# A nanobody interface with a PglD N-terminal domain-containing protein

The target was a PglD N-terminal domain-containing protein from Colwelliaceae, or possibly one domain of it.

Target sequence: MPLQPKTLAILGTEDHGKVAAEIAQQNGYEVYFFDAQYPQQKNCGHWQVVGNEQDLMEHGSSYDAIFIALSHNKIRDLKLTQFKKRGFNIATLISKDATVSPYSEIGQGVMIVANACINYGTKIGEGSIINTGANIDHGCTIDAFVHISPGVNLAAEVTVGNYCWIGIGSNLIHQINIGHTVIAGAGAVILNDVPPEVTVVGCPAHIVRRK

Starting nanobody (VHH) sequence: EVQLVESGGGLVQPGGSLRLSCAASGRTSSINAYAWYRQAPGKGRELVAGIVENYLTDYADSVKGRFTISRDNAKNTLYLQMNSLRPEDTAVYYCAAVSSDKPPDFYELDDNVSYWGQGTLVTVSS

A model of the two together, with the target as the first chain:
């Protein structure tokens, strides 16, 4: 007899949610969306929106897992923390088209998208997003609630602090440390450590904003 | 492609109220954050209010407590409710949207804005 499909509740209906739903389906989940605009919003792509966030908080134990599909790093942290306090299971979603070392360590609430590559010894913190085609070489540490955008390349032994957004197509050389809450602009070429709470852009990358 | 069309501007007396609307059309599913910006005569464009994924709102200090940003996903419409208007609120108000491929922290960089509306004039005068 075939196994009964497992169920995943996804909070967040923007495009990030649709990407999460597709990966969840690859992994055998039936997907149900929750969004603040329910019942005005009843569909998200090919899936149904079946409640708002309050409904999920009240009934989340009826799902095998929950996933937070919000792109804003600190909001994702807030929501994930709230659902963890309720004792719900938090899914990590890894595309079947990603290449992930069995010797890597992957936290809960993580999404690893198609064609991403995670090499030996790399650690990916809770709630982080490793987006389409990103390449993370060996021995890297990606902290919690980080967004590694599509096509980003991290050389070996790079560290990326909490809440960073590394912009599409950026390249980071080996053994540099990126402080927390850094924004790297699209196509940045980062050749040196970056202090926390700044925005860097360019090739070579330079600071254009300090928080 | 996303198009943003503002409406609701006009002349109002100090202390009055206006509600601005911004109708979004096109491929709006790729938009994770919306904002209102304004530009007073002789000044640069400044952020007034932003909303990210219906969860985080933020306001410029000068409008905090007087203005409220909201969105209706079913209608693809962004609103700015402006109360207790003052002469210094006189400006052209612009709707802005940030694509999901950019950080939704648009408050820090105008360059993160992917689409701009045409603007609607608000004049606060006796």
């Amino acid at each position: 007899m075939p196994l009964q499909p497992k169920t995943l509740a996804i909070l967040g209906t923007e495009d990030h949610g649709k990407v999460a739903a597709e990966i969840a389906q690859q992994n055998g989940y039936e997907v149900y969306f929750f969004d603040a605009q329910y019942p005005q919003q009843k569909n998200c792509g090919h899936w149904q929106v079946v409640g708002n966030e309050q409904d999920l908080m009240e009934h989340g134990s009826s799902y095998d897992a929950i996933f937070i599909a919000l792109s804003h790093n600190k909001i994702r942290d807030l929501k994930l923390t709230q659902f963890k306090k309720r004792g719900f299971n938090i899914a990590t979603l890894i595309s079947k088209d990603a290449t992930v070392s069995p010797y890597s360590e992957i936290g809960q609430g993580v999404m690893i998208v198609a064609n991403a590559c995670i090499n030996y010894g790399t650690k990916i913190g809770e709630g982080s997003i490793i987006n389409t085609g990103a390449n993370i070489d060996h021995g890297c540490t990606i902290d919690a609630f980080v967004h590694i955008s599509p096509g980003v390349n991290l050389a070996a032994e790079v560290t990326v602090g909490n809440y960073c957004w590394i912009g599409i197509g950026s390249n980071l050389i080996h053994q540099i440390n990126i402080g927390h809450t850094v924004i790297a602009g699209a196509g940045a070429v980062i050749l040196n450590d970056v202090p926390p709470e700044v925005t860097v852009v360019g090739c070579p990358a330079h600071i254009v904003r300090r928080k | 492609e996303v198009q943003l069309v503002e409406s609701g501007g006009g002349l109002v007396q100090p202390g009055g109220s206006l509600r601005l609307s911004c109708a979004a059309s096109g491929r709006t599913s790729s938009i994770n954050a919306y904002a209102w910006y304004r530009q007073a005569p002789g000044k640069g464009r400044e952020l007034v209010a932003g909303i990210v994924e219906n969860y985080l709102t933020d306001y410029a200090d000068s409008v905090k407590g007087r203005f409220t940003i909201s969105r209706d996903n079913a209608k693809n419409t962004l609103y700015l409710q402006m109360n207790s208007l003052r002469p210094e609120d006189t400006a052209v108000y612009y709707c802005a949207a940030v694509s999901s491929d950019k950080p939704p922290d648009f408050y820090e960089l105008d360059d993160n804005v992917s689409y701009w509306g045409q603007g609607t004039l608000v004049t606060v005068s006796s």

Residues were numbered sequentially along each chain, without an antibody scheme. All complexes were modeled, and all binding outcomes were predicted from those models rather than measured.

The binder's CDR1 loop met target Asp15 and Ser71, while CDR2 covered Leu70 to His72 and the helical residues Ile75 and Lys79. CDR3 reached across target His72, Trp165, Ile183 and Arg209, and the framework touched Glu14 and Gln37. Each variant was built on, and compared with, the best design so far, termed the parent.

## The surfaces around target Ser71 and Trp165

The first variant combined E53T in CDR2 with P103L in CDR3 and was predicted to weaken binding greatly. In the parent, binder Glu53 lay against target Leu70 and hydrogen-bonded to the Ser71 side chain and the backbone of Ser71 and His72. Binder Pro103 rested on target Trp165 and Ile183. The variant could not be placed reliably on the target, and the effects of its two substitutions could not be separated.

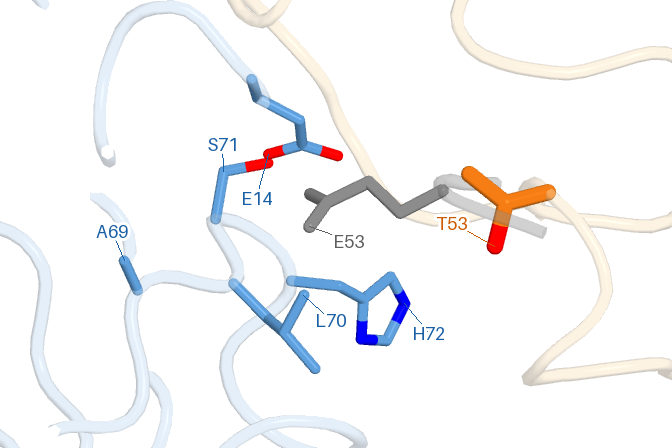
E53T near target Leu70, Ser71 and His72, with the old side chain in gray, the new one in orange and target residues in blue. Each close-up shows one of several predicted models, with close polar atoms joined by dashes; only those that persist from model to model count as bonds in the text.

P103E, made alone, underperformed severely in silico. It too yielded no dependable complex. A charged, flexible glutamate was probably a poor substitute for the rigid proline ring against the largely nonpolar faces of target Trp165 and Ile183.

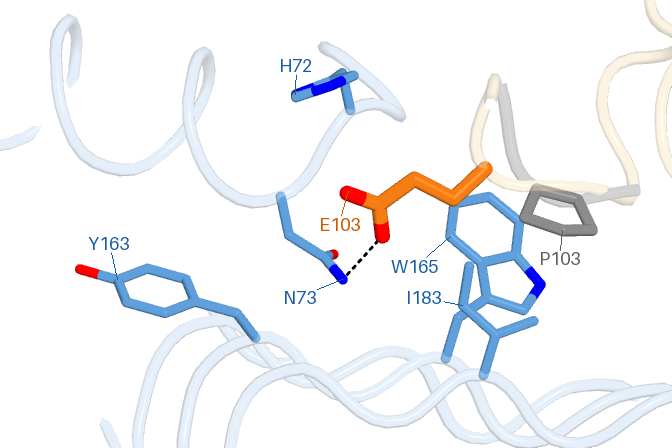
P103E beside target His72, Trp165 and Ile183.

At the neighboring position, K102G was predicted to weaken binding. Lysine and glycine each only grazed target Trp165, so the contacts did not explain the result.

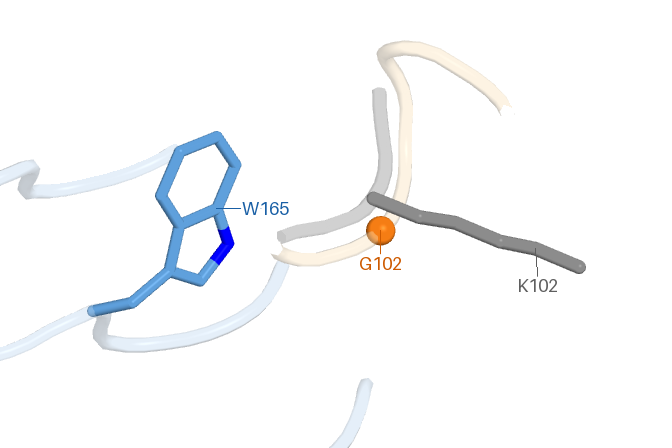
K102G beside target Trp165.

A large predicted loss of binding followed Y55Q in CDR2. Binder Tyr55 had nestled against target Leu70, Ile75 and Lys79, whereas the variant's placement was uncertain. The polar glutamine presumably could not replace a broad aromatic ring on these aliphatic side chains.

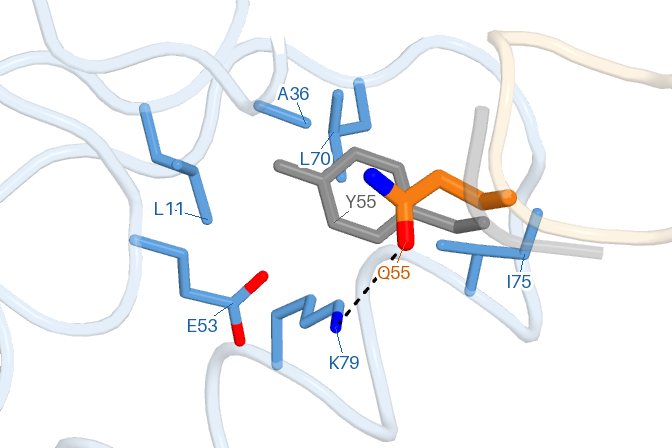
Y55Q among target Leu70, Ile75 and Lys79.

## The acidic pair, target Glu14 and Asp15

In CDR1, N32K underperformed the parent in silico. A hydrogen bond from binder Asn32 to target Ser71 gave way to a salt bridge with Asp15. CDR3 also rearranged its contacts: Pro104 left target His72 and Trp165, while binder Pro103 met His72 and binder Lys102 met Trp165 and Ile183. The new interactions apparently did not repay the losses.

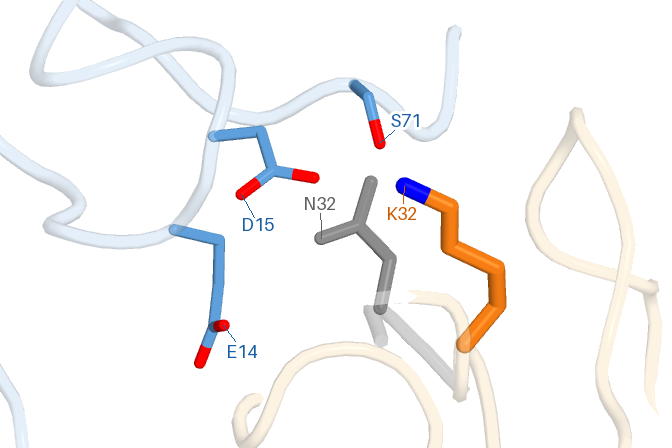
N32K with target Glu14, Asp15 and Ser71.

S100R in CDR3 was likewise predicted to weaken binding. Serine had only brushed target Trp165, whereas arginine lay against Glu14 and Asp15 and formed salt bridges with both. The contacts alone did not account for the decline, although stripping water from charged groups can cost more than pairing them returns.

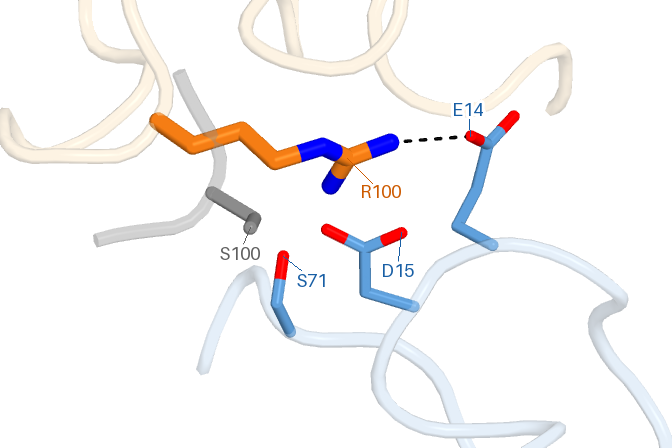
S100R with target Glu14, Asp15 and Ser71.

The CDR1 variant S29K underperformed by a wide margin in silico. Binder Ser29 had hydrogen-bonded to target Asp15, and lysine gave no trustworthy model despite its complementary charge. Repulsion from nearby target Lys18 was one possible cause. The starting design remained the parent.

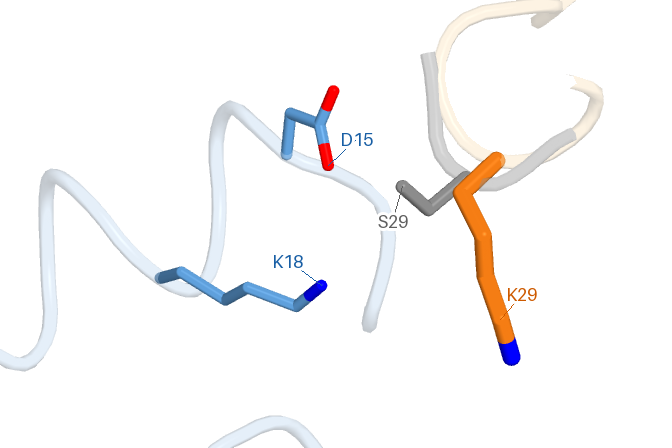
S29K near target Asp15 and Lys18.

## The basic edge at target Arg209

Y107E in CDR3 was predicted to strengthen binding and was carried forward. Binder Tyr107 had made no persistent contact, and glutamate only skirted target Arg209. Its neighbor Glu108, however, gained contact with target Ile183 and a hydrogen bond to Thr199, while binder Val52 lost contact with target Ile75. The added negative charge may have helped the loop settle beside this basic edge.

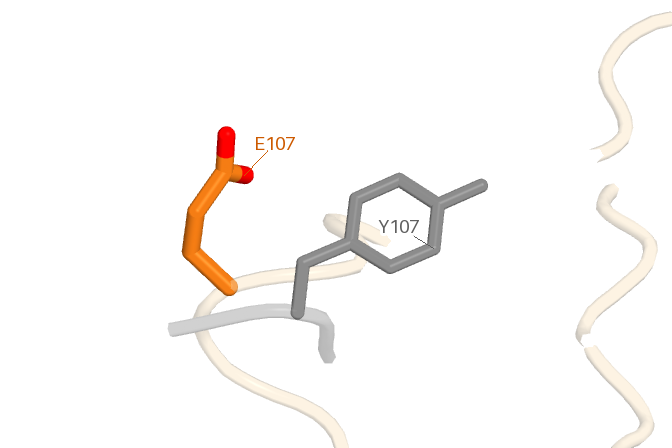
Y107E, with no target residue close enough to be drawn.

Further along CDR3, D111E left predicted binding essentially unchanged and was not retained. Aspartate had formed a salt bridge with target Arg209, and the longer glutamate leaned against the same residue instead, apparently an even exchange.

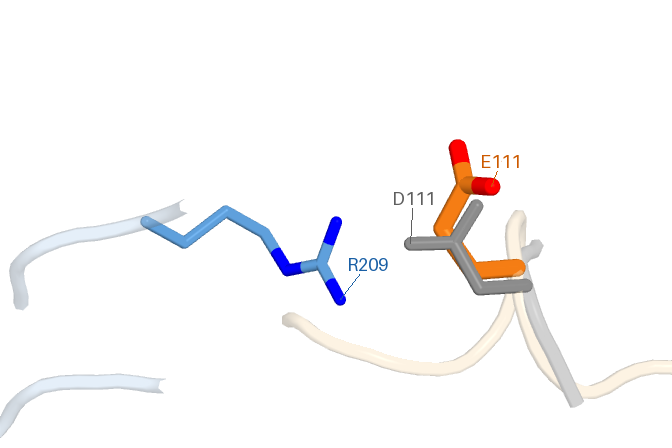
D111E beside target Arg209.

## CDR2 against target Leu70 and His72

Y55V underperformed in silico. In this parent, binder Tyr55 touched target Leu70 and Lys79, but valine reached only Leu70. Hydrogen bonds from binder Ser29 to target Asp15 and from binder Asp105 to target His72 also disappeared, though binder Asp111 gained packing with target Arg209. Together with Y55Q, this suggested that the site needed the size of the ring as well as nonpolar character.

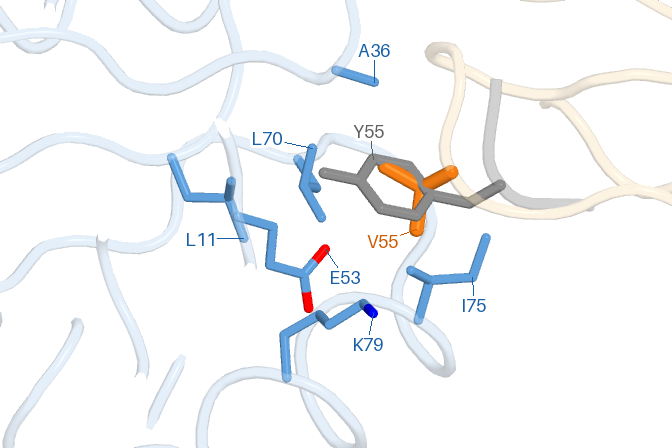
Y55V among target Leu70, Ile75 and Lys79.

The V52I variant outperformed the parent in silico and replaced it. Both side chains rested against target His72, so no new contact explained the gain. The extra carbon of isoleucine may have filled the space more snugly while preserving the branched shape.

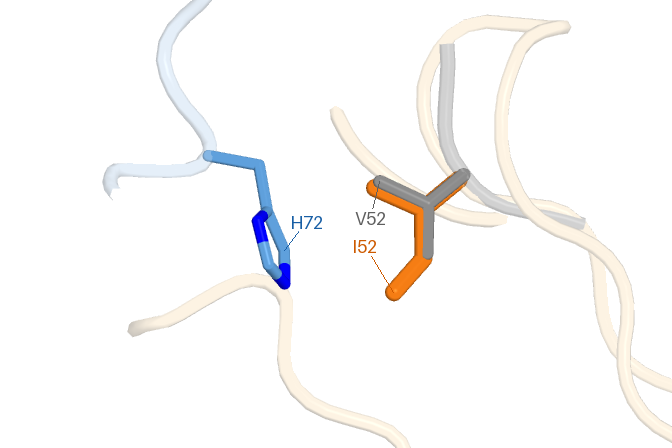
V52I beside target His72.

Weaker binding was predicted for E53L. Leucine touched target Glu14 and His72 but could not reproduce the glutamate's hydrogen bonds to Ser71 and His72. In the binder framework, Arg71 lost its salt bridge to target Glu14, and both Arg71 and Asn73 lost backbone hydrogen bonds with target Gln37. Gains elsewhere, including a salt bridge from binder Arg27 to target Asp15, evidently did not compensate.

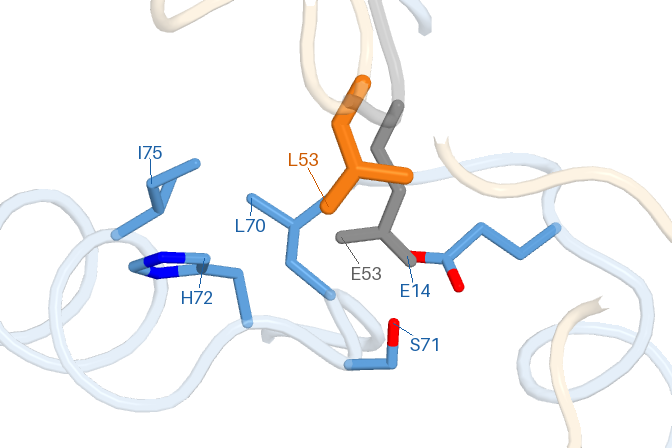
E53L with target Glu14, Leu70, Ser71 and His72.

## The loops facing target Trp165 and Asp15

K102G, now on the parent carrying V52I and Y107E, underperformed severely in silico. Position 102 still made only glancing contact with target Trp165, but the binder shifted. CDR3 gained contacts with target His72 and Lys211, while binder Ser29 lost its hydrogen bond to target Asp15, binder Glu53 its contact with Leu70, and binder Arg71 its salt bridge to Glu14. Glycine's flexibility may have allowed a less favorable seating in this background.

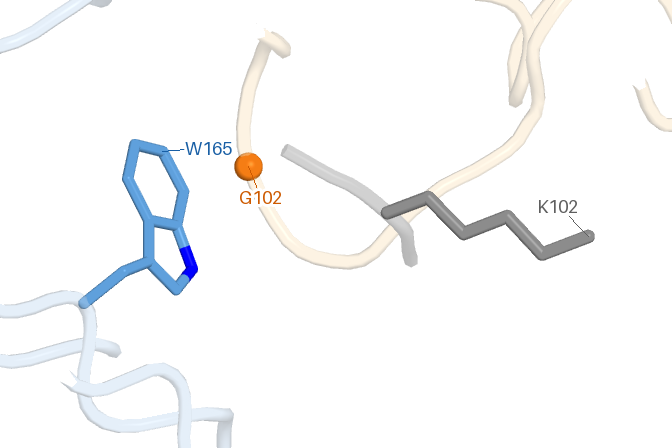
K102G near target Trp165, with the old binder laid onto the new pose.

Combining S29I with K102G was predicted to strengthen binding, and both substitutions entered the parent. Binder Ile29 gave up the serine's hydrogen bond and scarcely met target Asp15, and Gly102 stayed at the fringe of target Trp165. The new packing arose elsewhere, between binder Ser30 and target Asp15, binder Asp101 and target Ile168, and binder Asp105 and target Ile183. Since K102G alone had fared poorly on the same parent, S29I made the difference, perhaps by reseating CDR1. It was never tested alone, so whether the glycine helped it remained unknown.

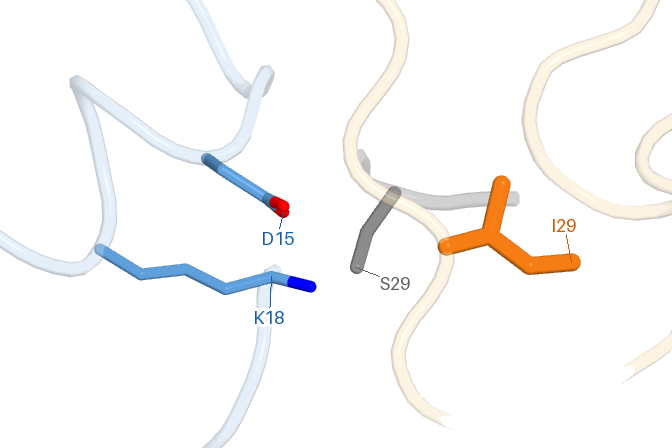
S29I near target Asp15 and Lys18.

## From target Ser71 to Ile183 and Arg209

E53N in CDR2 was predicted to weaken binding sharply. Asparagine kept the hydrogen bonds to target Ser71 and His72 and added one to Glu14, but it no longer reached Leu70. Binder Ser30 and Ile52 lost their packing against target Asp15 and His72, respectively, and the framework salt bridge to Glu14 broke. The shorter, neutral side chain may have satisfied its partners at the expense of the surrounding fit.

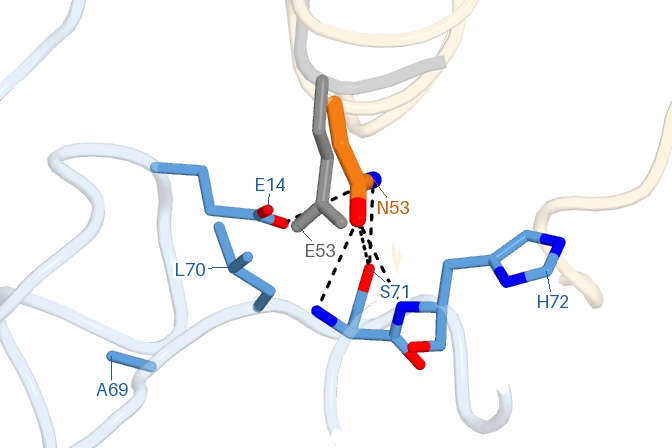
E53N with target Glu14, Leu70, Ser71 and His72.

In CDR3, D105I greatly underperformed in silico. Both residues lay against target Ile183, and binder Asp101 lost its contact with target Ile168. This modest change hardly explained so large a decline, though aspartate may have supported the loop's shape or complemented nearby target Lys211.

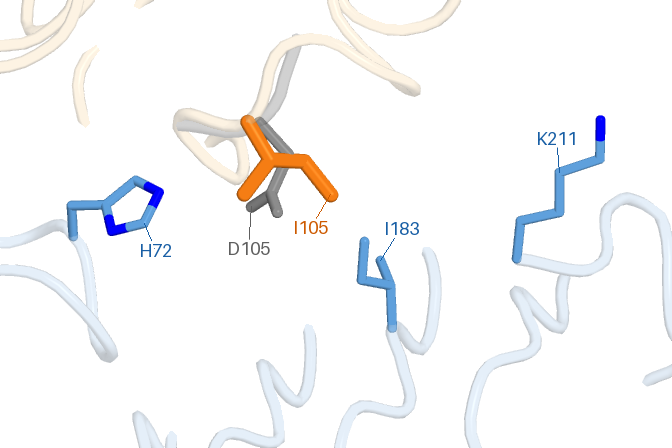
D105I with target His72, Ile183 and Lys211.

Much weaker binding was also predicted for E107I. Binder Glu107 had only lightly touched target Arg209 and Lys211, yet the variant produced no reliable complex. That glutamate surpassed both tyrosine and isoleucine here suggested a charge attraction acting without close contact.

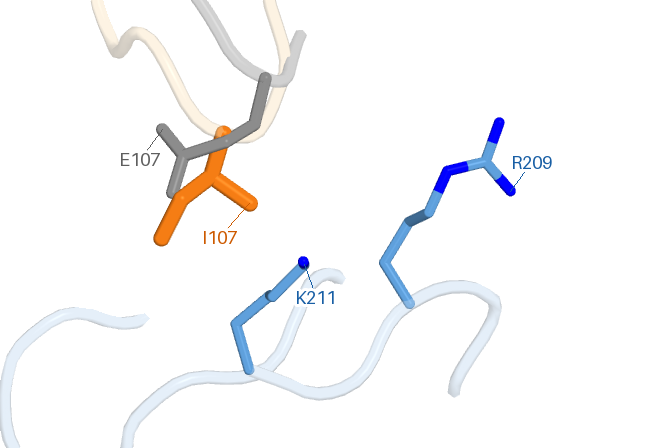
E107I near target Arg209 and Lys211.

## The interface as a whole

The best design carried S29I, V52I, K102G and Y107E. It far outperformed the starting nanobody in silico, and its interface was modeled with confidence.

Final sequence: EVQLVESGGGLVQPGGSLRLSCAASGRTISINAYAWYRQAPGKGRELVAGIIENYLTDYADSVKGRFTISRDNAKNTLYLQMNSLRPEDTAVYYCAAVSSDGPPDFEELDDNVSYWGQGTLVTVSS

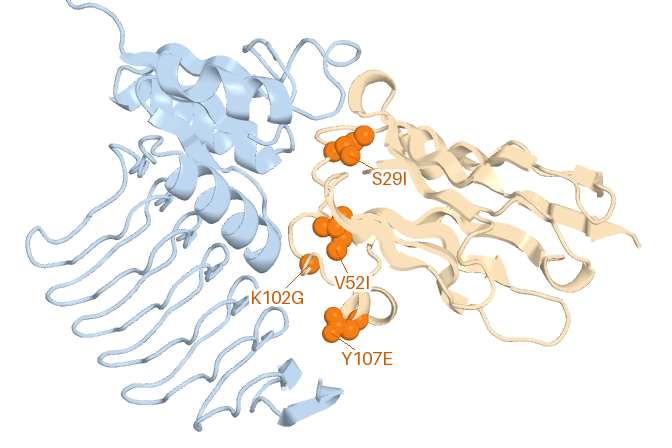
The final complex, with the target in pale blue, the binder in pale orange and the side chains that differ from the start as orange spheres.

The predictions favored a CDR2 with glutamate at position 53, able both to hydrogen-bond to target Ser71 and His72 and to reach Leu70. Beside it they preferred isoleucine at 52 against target His72 and tyrosine at 55 across Leu70, Ile75 and Lys79. Binder Asn32 on target Ser71 and binder Arg71 on target Glu14 supported this region.

In CDR3, the models favored proline at 103 on target Trp165 and Ile183, followed by acidic residues at 105 and 107. Binder Glu108 and Asp111 paired with target Arg209, and either acid served at 111. Glycine at 102 was favored only alongside isoleucine at 29.

The predictions argued against placing positive charges at binder positions 29, 32 or 100, even where salt bridges formed. They also disfavored shrinking binder Tyr55, charging position 103, or replacing the acids at 53, 105 and 107 with neutral side chains.